User: The target is the plasmid stabilization system protein from the Patescibacteria group.

Target sequence: MKISYIYYHPQFRRSFLNLPRKIQKTAKIKTILFKNNPFTSSLKTHKLSGKLKEHWSFVIGGQYRIIFIFEDNNVIFLDIGTHDIYK

Starting nanobody, numbered sequentially: QVQLVESGGGMVQPGGSLRLSCAASGFTFSNYIMSWVRRAPGKGPEWVSTILQDGSFKYYADSVKGRFTISRDNAKNTLYLQMNSLKPEDTALYYCARMIGPGESGGLYTHWGQGTQVTVSS

The predicted pose of the binder on its target:
């Protein structure tokens, strides 16, 4: 599966700018992998449960992850950060 | 045709409250993520808040967090913004915006209303 386009929600853009520079760089690299194959094993991409059942998550590095949703072959990145973004 | 019609704006003093509404028609409202975006005089659009399809999750800009509450009633096809503790910097034209959905292309927001004016001054 290949992603056609990634939309960045304003919450994602703001959260991204507040991250440490090293994490910002890692997020950009992981996003390239994600766009080529969102289910690349190192991303640990998985669907969330409960009230977040329409959301997905993949790992950037350390405790950081991106929360997103699929819209056909496109995705919307909603937030980035530690597990606190699930709340 | 997709229509979004905002209402509930007006003039209030600092510390006051207003409740904005957005009536949606021409699409399955419950299938779409919805946002409030505002435009202050002389400034570009500023994202305010976003609510997921079923209302289960909500996002707020830092400038409004703790003062504004977004909500939706999918049975009435209506989006709401409760604004409390209003400040002069909240003065803006407030728009209801529909986020991109299945089969669409272009920008993050696909449809906008005409906006409702909120003016906070003493």
């Amino acid at each position: 599966m290949k992603i056609s386009y990634i939309y960045y929600h304003p919450q994602f853009r703001r959260s991204f700018l507040n991250l440490p520079r090293k994490i910002q760089k890692t997020a950009k690299i992981k996003t390239i992998l994600f766009k080529n194959n969102p289910f690349t094993s190192s991303l640990k991409t998985h669907k969330l449960s409960g009230k977040l059942k329409e959301h997905w998550s993949f790992v950037i590095g350390g405790q950081y992850r991106i929360i997103f949703i699929f819209e056909d072959n496109n995705v919307i990145f909603l937030d980035i950060g530690t597990h606190d973004i699930y709340k | 045709q997709v229509q979004l019609v905002e209402s509930g704006g007006g003039m209030v003093q600092p510390g006051g409250s207003l409740r904005l509404s957005c009536a949606a028609s021409g699409f399955t409202f419950s299938n779409y993520i919805m946002s409030w975006v505002r435009r202050a005089p002389g400034k570009g659009p500023e994202w305010v808040s976003t609510i997921l399809q079923d209302g289960s999750f909500k996002y707020y800009a830092d400038s409004v967090k703790g003062r504004f509450t977004i909500s939706r009633d999918n049975a009435k096809n209506t989006l709401y913004l409760q604004m409390n503790s209003l400040k002069p910097e909240d003065t803006a034209l407030y728009y209801c915006a529909r986020m991109i959905g299945p089969g669409e292309s272009g920008g993050l927001y696909t449809h906008w209303g005409q906006g409702t004016q909120v003016t906070v001054s003493s």

Model: All structures and binding effects here are computed predictions, not experimental results.

User: How does the nanobody mutant F57→G/E104→G fare?

Model: F57 in CDR2 rests against target L52, Y86 and K87, while E104 in CDR3 grazes target N74. The mutant is far inferior by the score and has no reliable pose. Losing the aromatic ring plausibly empties a hydrophobic contact, though neither change is isolated.

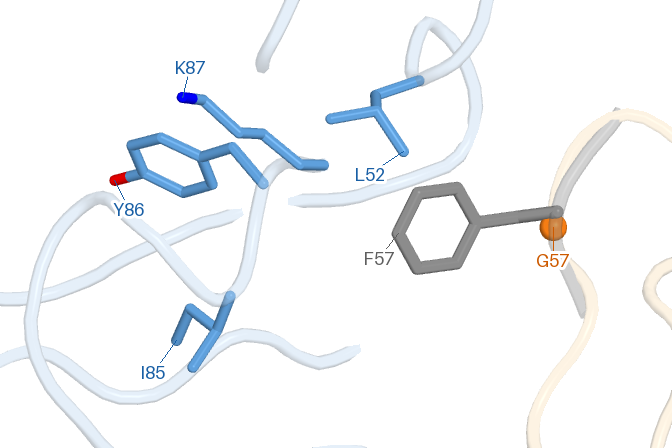
F57→G overlaid on the earlier pose, with the old side chain gray, the new residue orange and target L52, I85, Y86 and K87 blue. Throughout, dashed lines are the polar contacts of just the one model drawn; only those that persist from model to model count as bonds in the text.

User: What about M99→Q/I100→H/S105→W?

Model: In CDR3, M99 contacts target H9 and I76, I100 meets target Y7 and I76, and S105 brushes that same Y7. By the score this is far inferior, with no dependable placement. Polar side chains may suit this greasy patch poorly, or tryptophan may crowd it.

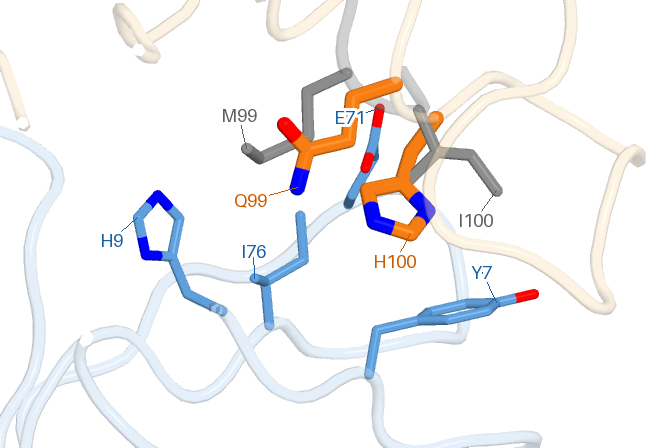
I100→H and M99→Q beside target Y7, H9, E71 and I76.

User: And P102→Y?

Model: P102 lightly touches target E71 and D72. Tyrosine is far inferior by the score, leaving the complex uncertain. With so little contact to lose, proline may matter for shaping CDR3.

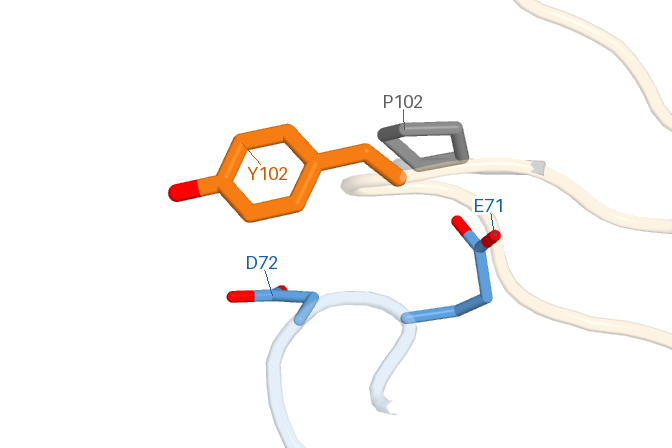
P102→Y near target E71 and D72.

User: What does I100→F/G107→S do?

Model: I100 sits against target Y7 and I76, and G107 skims target Y7. The pair proves far inferior by the score and finds no convincing pose. The ring could be too bulky, or the loop could need glycine's flexibility.

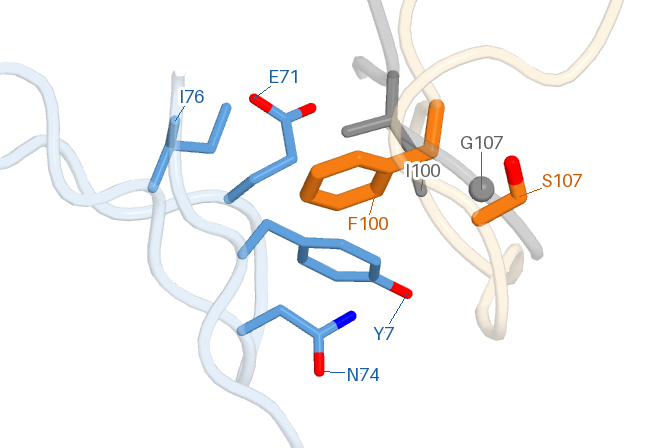
I100→F and G107→S with target Y7, E71, N74 and I76.

User: How about Y109→L?

Model: Y109 in CDR3 only just reaches target P10. Leucine is far inferior by the score, with no trustworthy placement. That faint contact does not explain the drop.

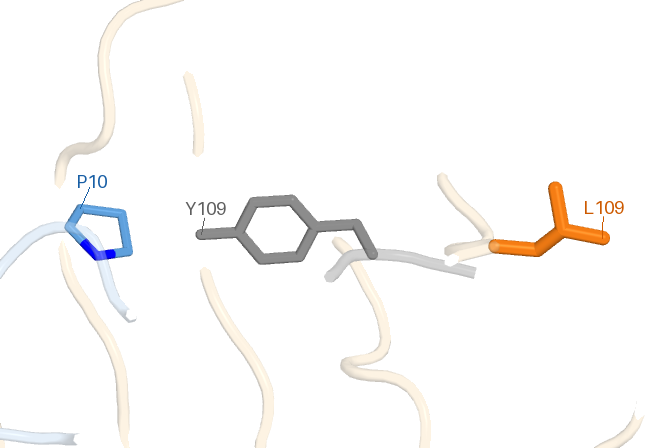
Y109→L overlaid on the earlier pose near target P10.

User: What happens with Y59→L/G101→V?

Model: Y59 in CDR2 leans on target Q11, and G101 grazes target E71. This mutant is far inferior by the score, and its pose is unresolved. Branched valine might strain CDR3, but the lost ring could also contribute.

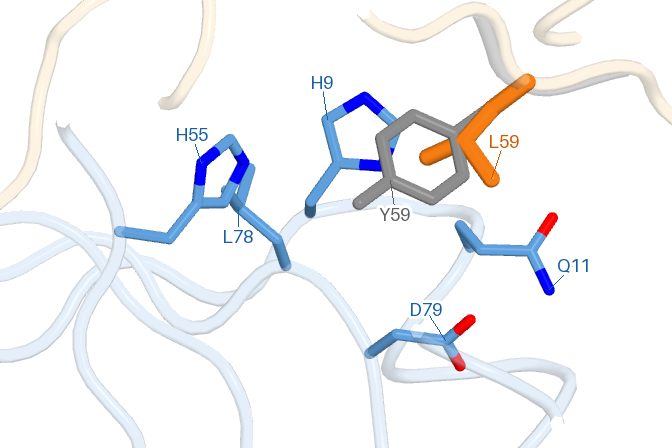
Y59→L overlaid on the earlier pose near target H9, Q11, H55 and L78.

User: And F57→Q/P102→S?

Model: F57 lies against target L52, Y86 and K87, while P102 brushes target E71 and D72. The result is far inferior by the score, without a settled pose. Aromatic packing and loop rigidity probably both suffer.

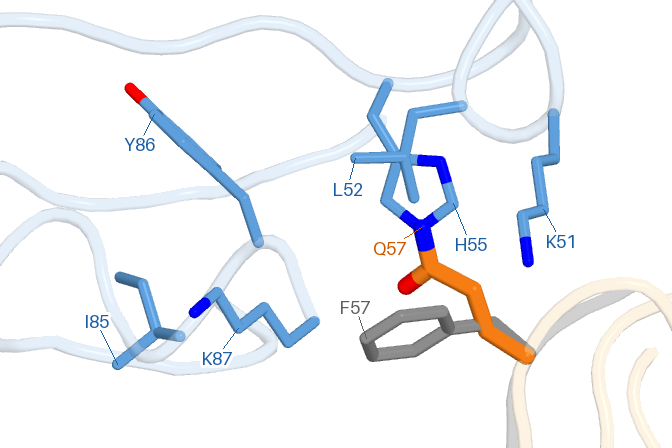
F57→Q overlaid on the earlier pose among target L52, H55, Y86 and K87.

User: What comes of T50→F/I100→L?

Model: T50 in CDR2 touches and hydrogen-bonds to target H9, and I100 contacts target Y7 and I76. By the score, the mutant is far inferior, and no reliable complex emerges. Phenylalanine cannot make threonine's hydrogen bond and may crowd the histidine, though leucine's share is unknown.

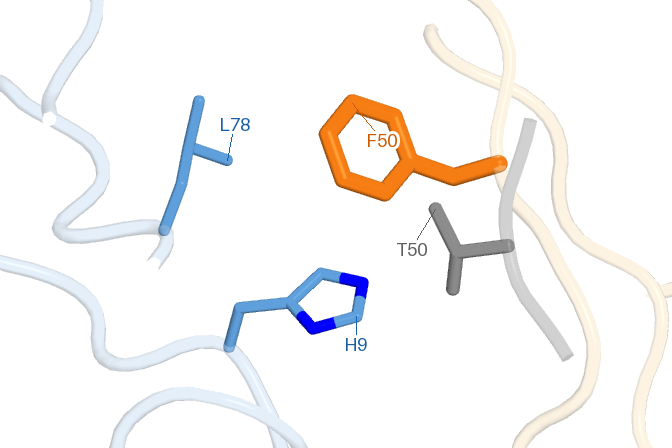
T50→F beside target H9 and L78.

User: How does S56→Y/G103→H/G106→V compare?

Model: S56 in CDR2 hydrogen-bonds to the backbone of target K51, while the backbones of G103 and G106 bond to target D72 and Y7, respectively. The mutant is far inferior by the score, so the start remains the best design so far. Its pose is uncertain, perhaps because added side chains distort the glycine-rich loop.

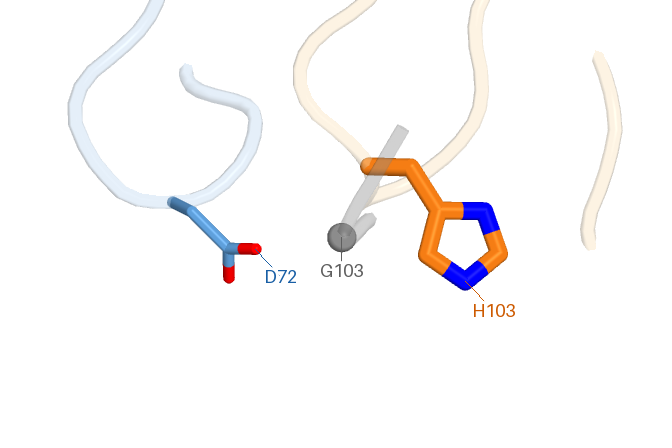
G103→H overlaid on the earlier pose near target D72.

User: What about Q53→R/Y59→L?

Model: Q53 in CDR2 scarcely reaches target E71, and Y59 rests on target Q11. This pair is superior by the score and becomes the best design so far. R53 forms a salt bridge with target E71, L59 still meets target Q11, and F57 gains target H55 and I67. The new charge pair is the likeliest reason, although it is not tested alone.

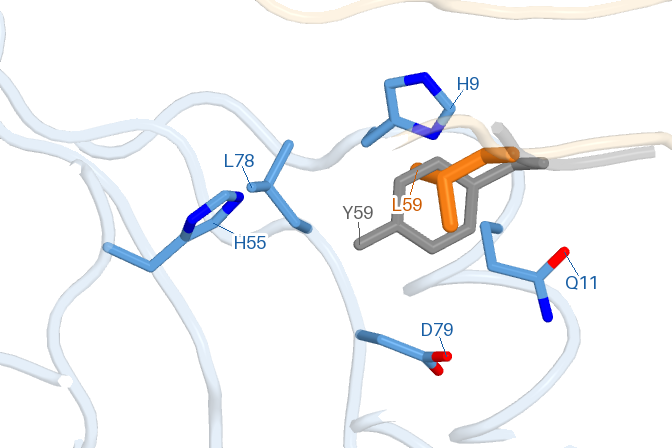
Y59→L among target H9, Q11, H55, L78 and D79.

User: From there, what does L52→I/L59→V/G103→S do?

Model: Binder L52 contacts target H55, L59 contacts target Q11, and the G103 backbone bonds to target D72. The mutant is far inferior by the score and lacks a credible pose. Branching nearer the backbone may disturb CDR2 packing, or serine may restrict CDR3.

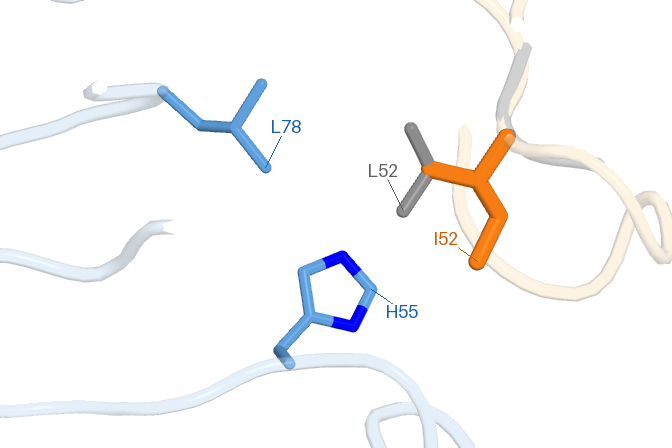
L52→I overlaid on the earlier pose beside target H55 and L78.

User: And I33→M/S56→Y?

Model: I33 in CDR1 touches target I69, and S56 bonds to the backbone of target K51. Superior by the score, this mutant is carried forward. M33 reaches both target I69 and I76, whereas Y56 loses the hydrogen bond and M99 loses target H9 and I76. Methionine's longer reach across the hydrophobic strands may outweigh those losses.

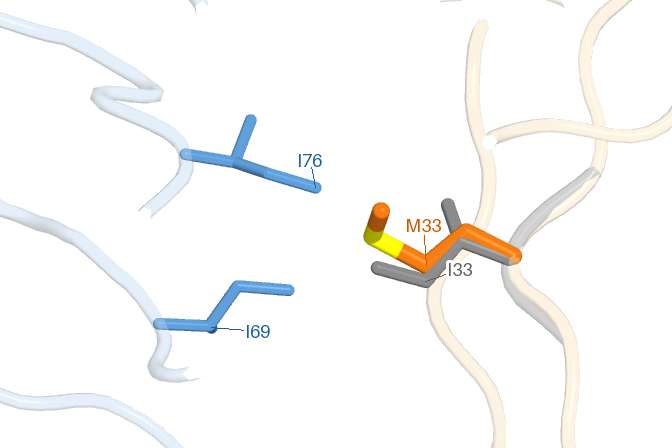
I33→M beside target I69 and I76.

User: How does I100→N fare?

Model: I100 nestles against target Y7 and I76. Asparagine is far inferior by the score, with no dependable pose. Since it is similar in size but polar, this single change suggests the site needs a hydrophobic side chain.

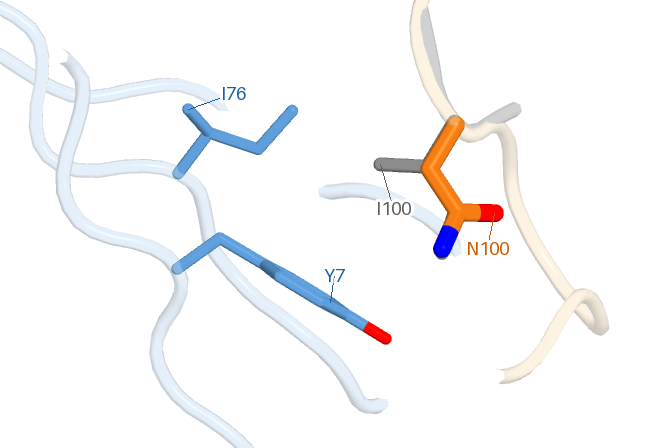
I100→N overlaid on the earlier pose near target Y7 and I76.

User: What about L59→Y?

Model: L59 contacts target H9 and Q11. Restoring tyrosine is superior by the score, giving the best design so far. Y59 keeps both contacts and adds target L78, while F57 picks up target K87 and M99 regains target H9. The ring probably fills this space better, suggesting that R53 drove the earlier paired gain.

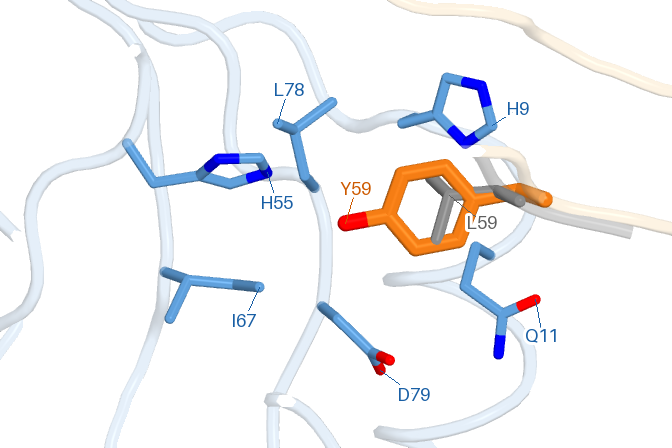
L59→Y among target H9, Q11, H55 and L78.

User: And Y59→N?

Model: Y59 spans target H9, Q11 and L78. By the score asparagine is inferior, so tyrosine stays. N59 only grazes target H9 and Q11, and the binder's Y60 backbone loses a hydrogen bond to target R14. Asparagine seems too short to cover this surface.

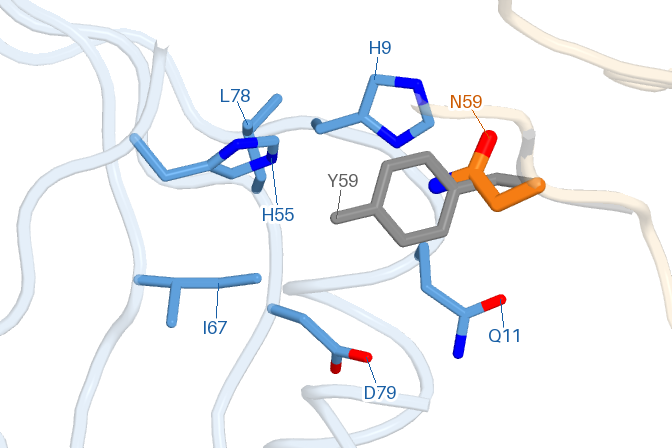
Y59→N among target H9, Q11, H55 and L78.

User: What happens with Y56→S/I100→L/E104→G?

Model: Y56 has no lasting target contact, I100 meets target Y7 and I76, and E104 brushes target Y7 and N74. The mutant is superior by the score, and all three changes are kept. S56 restores the bond to the target K51 backbone, L100 retains isoleucine's partners, G104 skims target D72 and N74, and L108 gains target I76. The hydrogen bond may help, as may removing a negative charge near target D72, but their effects cannot be separated.

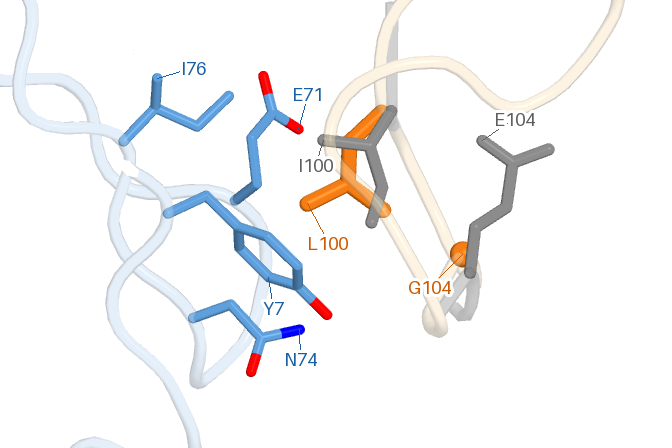
I100→L and E104→G with target Y7, E71, N74 and I76.

User: How about G104→S/L108→Q?

Model: G104 lightly touches target D72 and N74, and L108 in CDR3 lies on target I76. This pair is far inferior by the score, with no clear placement. Glutamine may spoil a hydrophobic contact, or serine may hinder the turn.

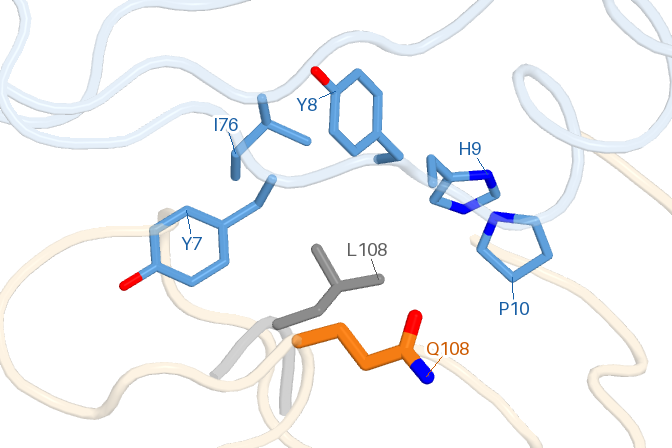
L108→Q overlaid on the earlier pose near target Y7, H9, P10 and I76.

User: What does D54→Q/L100→Q do?

Model: D54 in CDR2 forms a salt bridge with target K53, close to the like-charged target E54, and L100 contacts target Y7 and I76. By the score the mutant is far inferior, and its pose is unreliable. Polarity at 100 is a likely cause, as with asparagine, though losing the salt bridge could add to it.

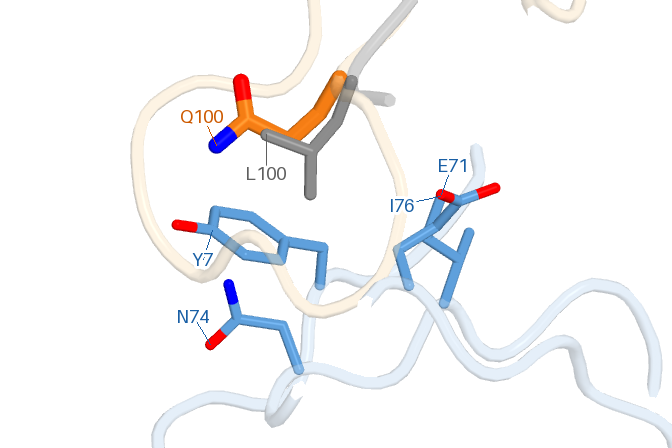
L100→Q overlaid on the earlier pose near target Y7, E71, N74 and I76.

User: And P102→R?

Model: P102 grazes target E71 and D72. Arginine is inferior by the score and is not kept. It rests against target D72 without forming a salt bridge. Its charge may suit this acidic edge yet fail to make up for proline's rigidity.

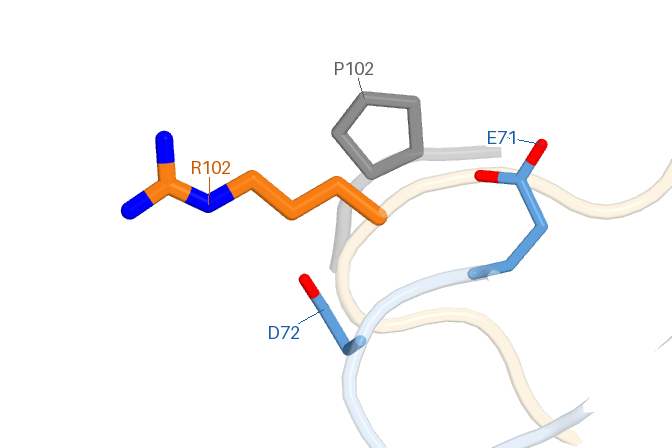
P102→R near target E71 and D72.

User: Which design is best overall?

Model: It is I33→M/Q53→R/I100→L/E104→G, which is far superior to the start by the score and has a confidently predicted interface.

Its sequence: QVQLVESGGGMVQPGGSLRLSCAASGFTFSNYMMSWVRRAPGKGPEWVSTILRDGSFKYYADSVKGRFTISRDNAKNTLYLQMNSLKPEDTALYYCARMLGPGGSGGLYTHWGQGTQVTVSS

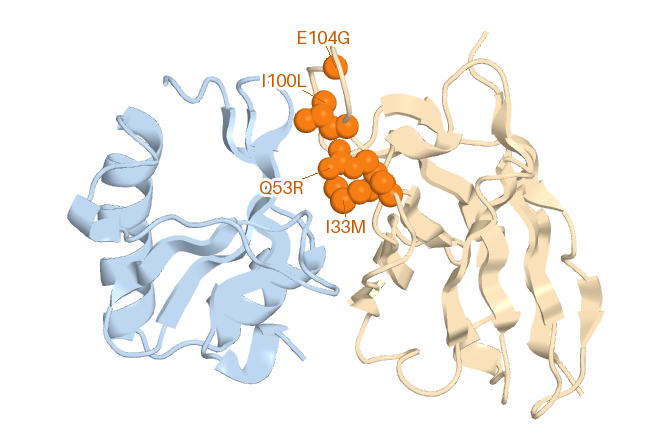
The final complex, with the target pale blue, the binder pale orange and side chains differing from the start as orange spheres.

User: What does this target want from a binder?

Model: The predictions favor hydrophobic side chains over the target's strands: M33 on target I69, L100 on target Y7 and I76, and L108 on target I76. They also favor aromatic rings in CDR2, with F57 against target L52, H55, Y86 and K87, and Y59 covering target Q11 and L78 while hydrogen-bonding to target H55.

Around these, small hydroxyl residues supply modelled hydrogen bonds, T50 to target H9 and S56 to the target K51 backbone. Salt bridges join R53 to target E54 and E71, D54 to target K53, and framework D62 to target R14.

The predictions argue against a polar residue at binder position 100, a smaller side chain at 59, and the tested replacements of P102 and Y109. Keeping F57, T50 and the original CDR3 glycines also looks prudent, although that evidence comes only from combined changes.